# Fitting a minibinder to a Streptomyces transcriptional regulator

The site on this Streptomyces transcriptional regulator posed a problem of mixed chemistry. Its helices presented a long, mostly nonpolar surface, interrupted by acids, arginines and glutamines. A binder had to cover the greasy parts without stranding those polar groups away from water. Nothing here was measured experimentally: all structures and binding effects were computational predictions.

Target sequence: MAALDDPADPRAVLGAVLNEFLPLDEQRRSALRVFVAYYVRSLTDPALAEVFLHASQPLEQLVAGLIRQAGAAPGVDPGREADLLVSGVTGLGMDVLHGRRTLADVRTTLDHHLDRILPAR

Starting binder: SFALALLFARIRRLLRRRLRAAGGENARFYRRAASEVRDVIDYFRERAPEVAPDFGFDDPDEVDRLLDD

Structure prediction before any mutation:
């Protein structure tokens, strides 16, 4: 068995939070399809847009907070990284749904980026 | 909106479970974050029937189960 990791470590928690956006099983796959359909509709429906905007700020704040707790590398802006990660993981999830990328490729991309912005564990 | 509530409920459960293993500053952060995520879940559950009635109640029991954890 691999080395024991601290499940409360902010880097581990950040990875786990981002994984919830990915179609890891049929339930998450179905949820992401519904999310994308309503996201597209929200671009022309102000009431629905308000709901999405109300959700995005707390999520971005959570991700930025996790980056801060984990210890960002010099020159890394946790807020800007959170903006990119939340939007990016959604896009990567859609790539998996479309068949453009595998889950393994997406997880590798996320781990690569997190390792760059967060120093040694 | 129901898909959003499920996502946030899973994130809250994740934070609550990691809080049980956490100490110090991490524990304070996870506790606060879980509370803020709960507020978002409550907002979605109130607004979903009005703005997206076709998916607001497909599995409200699953959201409740996740919130109980």
């Amino acid at each position: 068995m691999a080395a024991l990791d601290d499940p409360a470590d902010p880097r581990a928690v950040l990875g786990a939070v981002l994984n919830e956006f990915l179609p890891l099983d049929e339930q998450r796959r179905s949820a992401l399809r519904v999310f994308v359909a309503y996201y597209v509709r929200s671009l022309t429906d102000p009431a629905l847009a308000e709901v999405f905007l109300h959700a995005s700020q707390p999520l971005e704040q959570l991700v930025a907070g996790l980056i801060r707790q984990a210890g960002a590398a010099p020159g890394v802006d946790p807020g800007r990284e959170a903006d990119l990660l939340v939007s990016g993981v959604t896009g990567l999830g859609m790539d998996v749904l479309h068949g453009r990328r595998t889950l393994a490729d997406v997880r590798t991309t996320l781990d690569h980026h997190l390792d760059r912005i967060l120093p040694a564990r | 909106s129901f898909a959003l509530a499920l996502l946030f409920a899973r994130i809250r459960r994740l934070l609550r479970r990691r809080l049980r293993a956490a100490g110090g500053e991490n524990a304070r952060f996870y506790r606060r974050a879980a509370s803020e995520v709960r507020d978002v879940i409550d907002y979605f559950r109130e607004r979903a029937p009005e703005v997206a009635p076709d998916f607001g109640f497909d599995d409200p029991d699953e959201v409740d189960r996740l919130l109980d954890d």

The binder met the target with two helices and a trailing loop. Each variant carried several swaps in the binder and was compared with the baseline, the best design up to that point.

## Variant 1

L6V+A52R ranked lower than the starting design. In the binder's loop, A52 had rested against target Y38, whereas arginine only grazed that ring. On helix 1, V6 lost the leucine's faint contact with target Q27. A long, charged side chain may have suited the tyrosine poorly, though neither swap was tested alone.

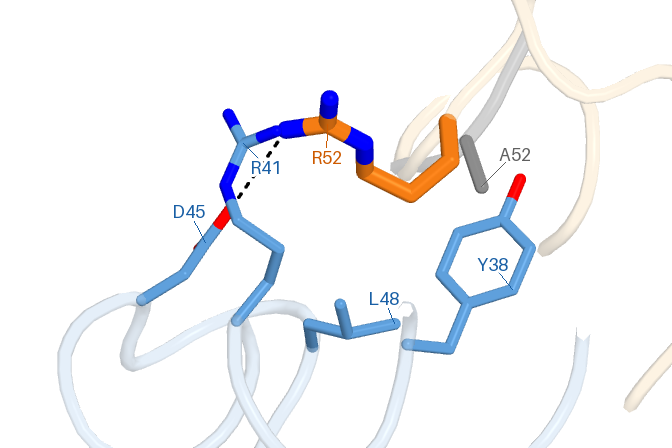
A52R near target Y38, R41, D45 and L48, with the old side chain gray, the new one orange and target residues blue. Only one of the repeated predictions is pictured each time, with dashes for its possible hydrogen bonds; the text counts only contacts that most of the models share.

## Variant 2

With R18A+Y43W, predicted affinity increased, and this became the baseline. On helix 2, W43 kept the tyrosine's partners, target V51 and H54, plausibly covering them better with its larger ring. On helix 1, A18 gave up the arginine's hydrogen bond to the backbone of target P7, while nearby binder A21 settled against that proline. Binder F55 also gained contact with target V51 and F52.

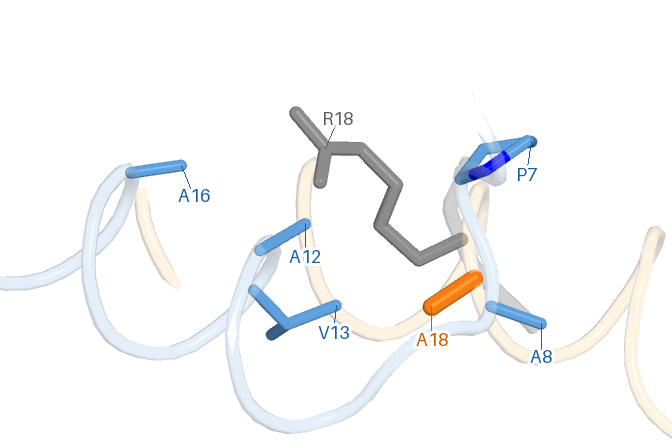
R18A beside target P7, A8, V13 and A16.

## Variant 3

S1V+F29I came out far behind in the prediction. On helix 2, F29 had spread across target G65, L66 and Q69, but isoleucine reached only Q69. A glycine leaves a shallow opening on a helix, which a side chain branched near its backbone may struggle to fill. The N-terminal swap removed only marginal contacts.

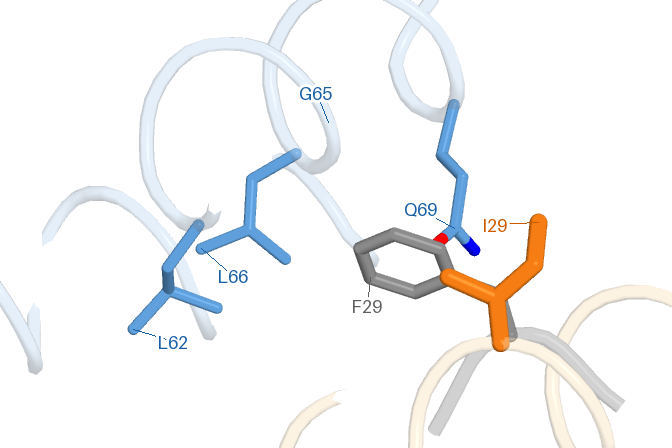
F29I facing target L62, G65, L66 and Q69.

## Variant 4

For F8W+Y30V, predicted affinity was much lower. On helix 1, W8 retained target A55 and L59 and added P58. On helix 2, however, V30 lost the tyrosine's packing with target A8 and V13 and its hydrogen bond to the A8 backbone. That loss seemed the likelier cause, although crowding by tryptophan remained possible.

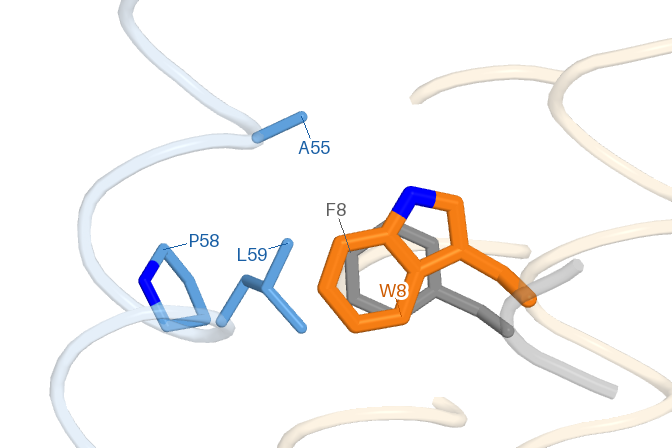
F8W against target A55, P58 and L59.

## Variant 5

S1Q+A21K+F29L+D54E ranked about level with the baseline and was not kept. Unlike isoleucine, L29 held on to target G65 and L66, though it let go of Q69. K21 still lay against target P7, and Q1 made no stable contact. In the loop, E54 traded a backbone hydrogen bond to target Y38 for a salt bridge with target R41. Gains and losses may have cancelled.

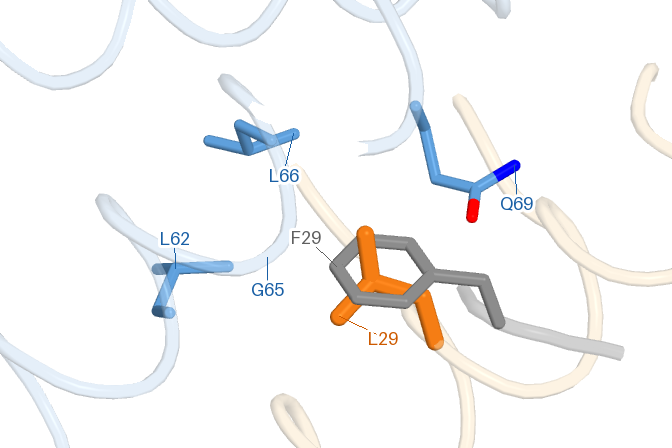
F29L with target L62, G65, L66 and Q69.

## Variant 6

Under F2K+I11A+N26S+F44I, predicted affinity decreased sharply. Alanine at helix 1 position 11 no longer reached target V17 and E20. On helix 2, S26 lost target P10 and the hydrogen bond to Q69, while I44 left target V51 and only brushed A55. K2 gave up a faint touch on target V34. With packing thinned on both helices, no single swap could be blamed.

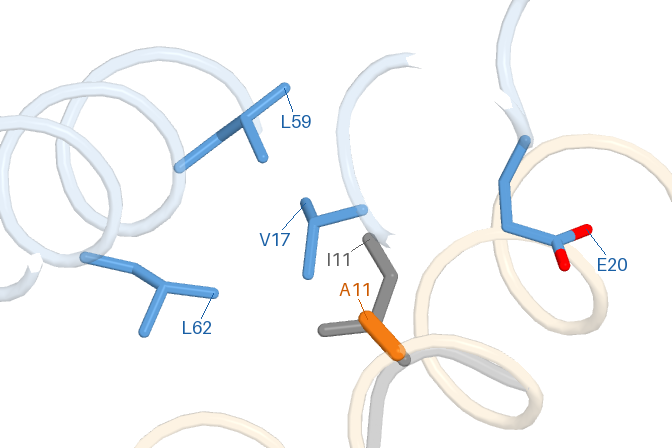
I11A near target V17, E20, L59 and L62.

## Variant 7

F29V+D54I ranked lower. Valine repeated the pattern of isoleucine at position 29, keeping target Q69 but losing G65 and L66. I54 exchanged a backbone hydrogen bond for nonpolar contact with target Y38 and F52, but neighbouring binder F55 lost both of those rings, so the loop may have gained little.

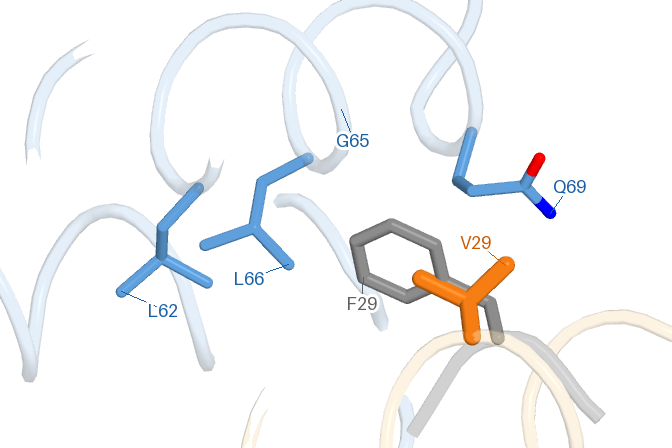
F29V opposite target L62, G65, L66 and Q69.

## Variant 8

F2Y+R10E+N26K+F29H fell far behind in the prediction, and the binder could not be placed reliably. The old contacts offered only clues. On helix 1, R10 had lain beside target E20 and R28, so glutamate might have exchanged repulsion from the arginine for repulsion from the acid. H29 brought a polar ring to a largely nonpolar patch, and K26 replaced a hydrogen-bond partner of target Q69.

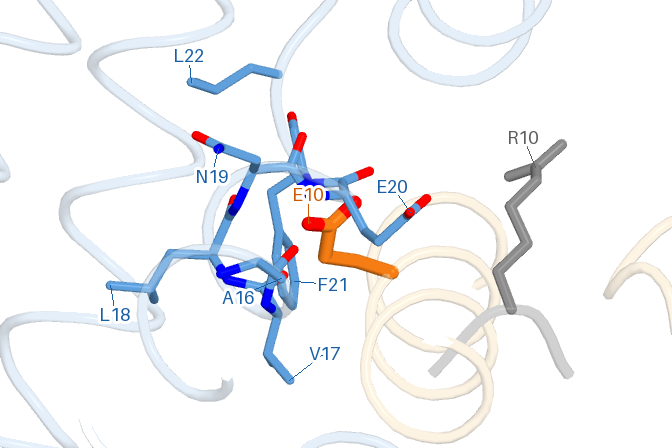
R10E laid onto the baseline pose, near target V17, E20 and F21.

## Variant 9

L7I+N26L+V37F+F44L ranked higher and was carried forward as the baseline. On helix 2, V37 had made no lasting contact, whereas F37 reached target P58, L59 and L62. L26 surrendered the hydrogen bond to target Q69 but lay against A8, P10 and Q69. I7 kept target F21 and exchanged E20 for F35. L44 lost most of the phenylalanine's contact with target V51 and A55. The added nonpolar coverage probably outweighed that loss, though no swap could claim the credit alone.

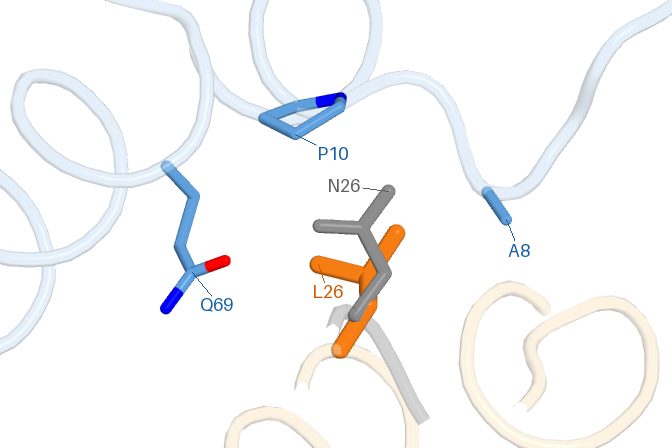
N26L beside target A8, P10 and Q69.

## Variant 10

With I11T+A21W+A52F+F57V, predicted affinity was far lower, and no trustworthy binding arrangement emerged. Threonine put a hydroxyl where I11 had met target V17, E20 and F21. Large rings replaced alanines that had sat against target P7 and Y38, and V57 shortened a loop residue that had covered target S30 and V34. Any of these might have disturbed the fit.

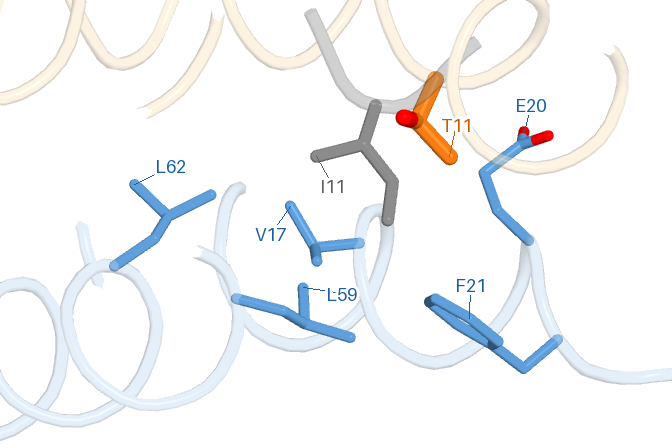
I11T among target V17, E20, F21, L59 and L62.

## Variant 11

S1A+R10Y+Y30M+A52P was expected to hurt binding badly, and the binder shifted on the target. Y10 lay against target E20 and R28 but lacked the salt bridge to E20 and hydrogen bond to Q27 that R10 made in this baseline. M30 kept only target V13, losing the hydrogen bond to the A8 backbone. P52 left target Y38, and A1 merely skimmed target V51. The lost polar contacts may have helped hold the binder in register.

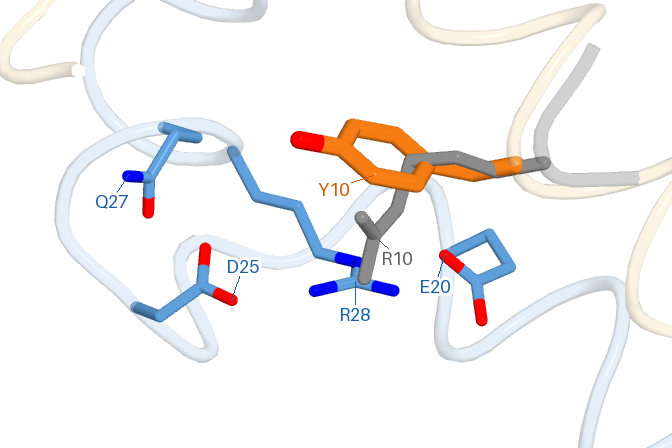
R10Y near target E20, D25, Q27 and R28.

## Variant 12

A3S+L26F+F29G+A33G ranked much lower. Without a side chain, G29 abandoned target L62, G65 and L66 and scarcely met Q69. F26 kept target P10 and Q69 but lost A8, and G33 lost a faint contact with target L62. S3 preserved the contacts with target A31 and V34. Besides uncovering nonpolar surface, the glycines may have destabilized helix 2.

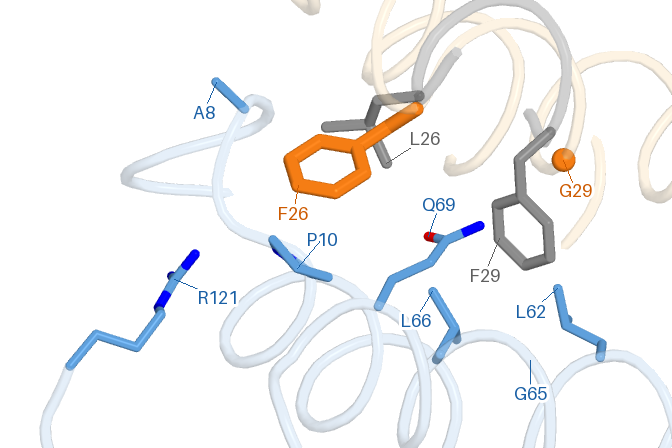
L26F and F29G facing target A8, P10, L62, G65, L66 and Q69.

## Variant 13

For F2L+I7Y+F8L+A21V, predicted affinity dropped steeply, leaving no dependable model of the complex. All these swaps altered contacting residues on helix 1. Tyrosine may have been too bulky or polar for the place I7 occupied against target F21 and F35, while the leucines removed rings that had met target Y38 and A55. V21 added bulk near target P7.

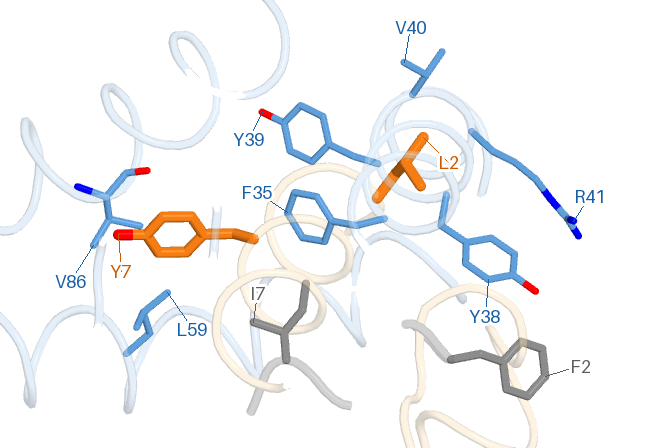
I7Y and F2L laid onto the baseline pose, near target F35, Y38 and L59.

## Variant 14

L14I+R45V left predicted affinity essentially unchanged, so the baseline stood. On helix 1, I14 kept target A16 and traded V17 for E20. Position 45, on helix 2, had no persistent target contact with either side chain, consistent with the flat result.

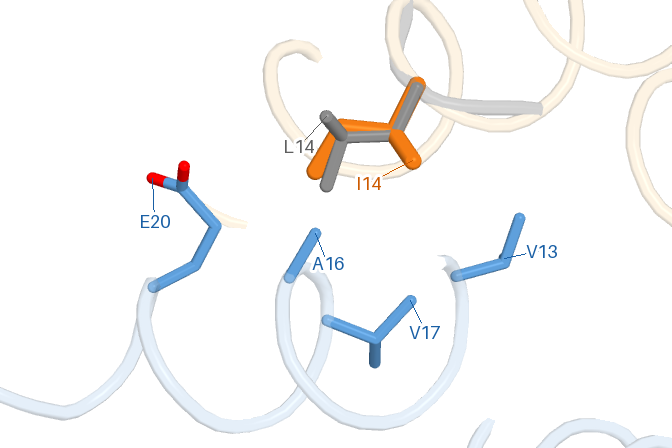
L14I alongside target V13, A16, V17 and E20.

## Variant 15

L14I+A33S came out about even in the prediction and was not adopted. I14 made the same exchange of partners, and S33 only brushed target L62, as alanine had. Binder Y30 lost target L66, and binder F55 lost its backbone hydrogen bond to target Y38, without evident cost. Position 14 appeared to accept either isomer.

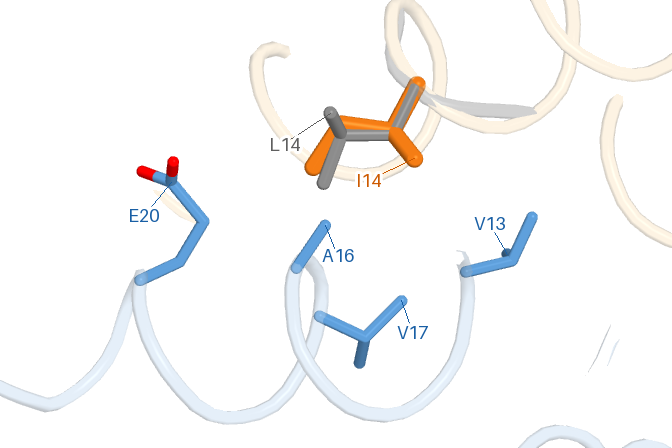
L14I with target V13, A16, V17 and E20.

## Variant 16

S1D+A3I+F8Y+L15H ranked far lower, with the binder's placement unresolved. On helix 1, A3 had fitted against target A31 and V34, where isoleucine may have lacked room. H15 introduced polarity where leucine had met target L62. What D1 and Y8 contributed could not be separated from these changes.

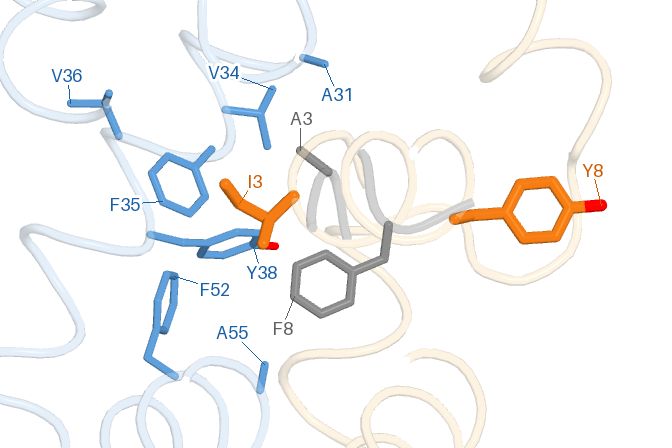
A3I and F8Y laid onto the baseline pose, near target A31, V34, F35 and A55.

## Variant 17

With F8V+L15N+E36Y+F37I, predicted affinity was much lower, and again no convincing complex formed in the model. Smaller side chains replaced the rings that had met target A55, P58, L59 and L62, and N15 substituted an amide for another nonpolar partner of L62. Together they probably left this target helix poorly covered. Y36 replaced a glutamate only marginally in contact with target Q61.

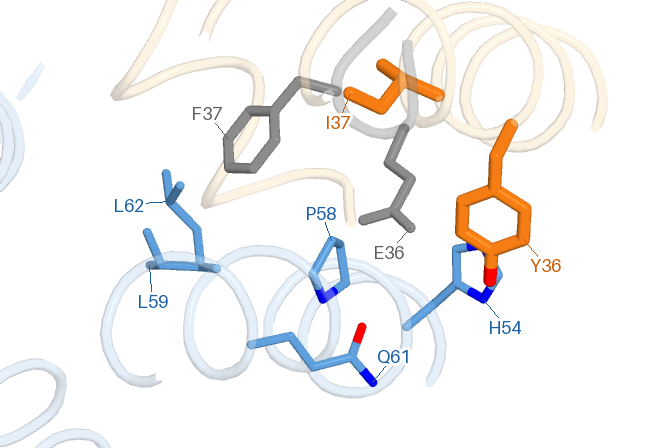
E36Y and F37I laid onto the baseline pose, near target P58, L59, Q61 and L62.

## Variant 18

F8Y+V40I+R47Q+F55I made little difference to predicted affinity and was not retained. Y8 hydrogen-bonded to the backbone of target A55 and reached L59, while I40 kept target A55 and P58. Q47 exchanged a salt bridge with target E50 for contact with target V51. I55 still met target Y38 but lost A37 and its backbone hydrogen bond. Binder R10 also lost its salt bridge to target E20, so the new contacts may have offset the losses.

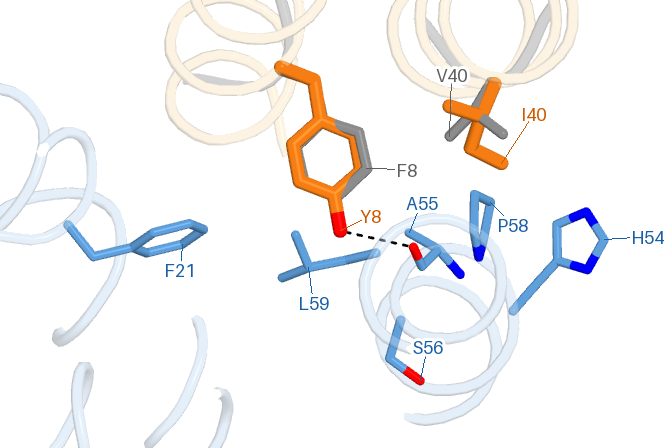
F8Y and V40I near target H54, A55, P58 and L59.

## The resulting design

The best design was variant 9, which carried L7I+R18A+N26L+V37F+Y43W+F44L relative to the start. Its predicted affinity was far higher than the starting binder's, and its interface was modelled with confidence.

Final binder: SFALALIFARIRRLLRRALRAAGGELARFYRRAASEFRDVIDWLRERAPEVAPDFGFDDPDEVDRLLDD

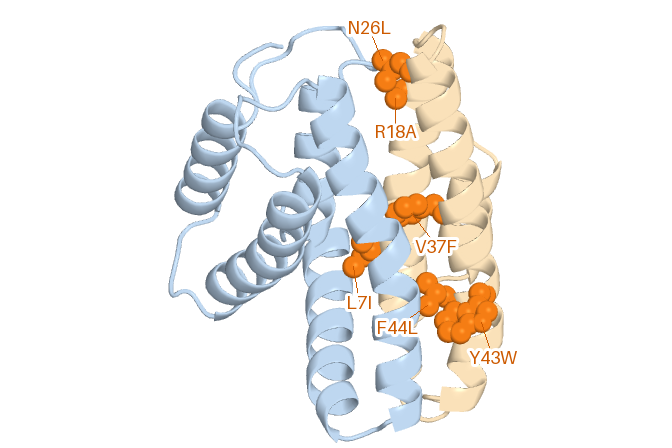
The final complex, with the target pale blue, the binder pale orange and side chains that differ from the start as orange spheres.

## What this target wants from a binder

The predictions favored broad nonpolar coverage, although the swaps always came in groups, so each preference remained an inference. On binder helix 2, that meant phenylalanine at 29 over target G65 and L66, with leucine a plausible substitute, and phenylalanine at 37 over target P58, L59 and L62. Leucine at 26 and tryptophan at 43 belonged to the best design, as did tyrosine at 30, which combined packing with a hydrogen bond to the target A8 backbone.

On helix 1, the favored pattern was alanine at 3, isoleucine at 7 and 11 against target F21, phenylalanine or tyrosine at 8, leucine or isoleucine at 14, and leucine at 15 against target L62. Arginine at 10 suited target E20 and Q27 despite the nearby target R28. The salt bridges made by binder R10 and R47 appeared replaceable when other contacts formed. In the loop, alanine at 52 fitted beside target Y38.

The predictions argued against glycine, histidine or β-branched residues at binder position 29, loss of the tyrosine at 30, small or polar residues at 11, polar residues at 15, and bulk or proline at 52.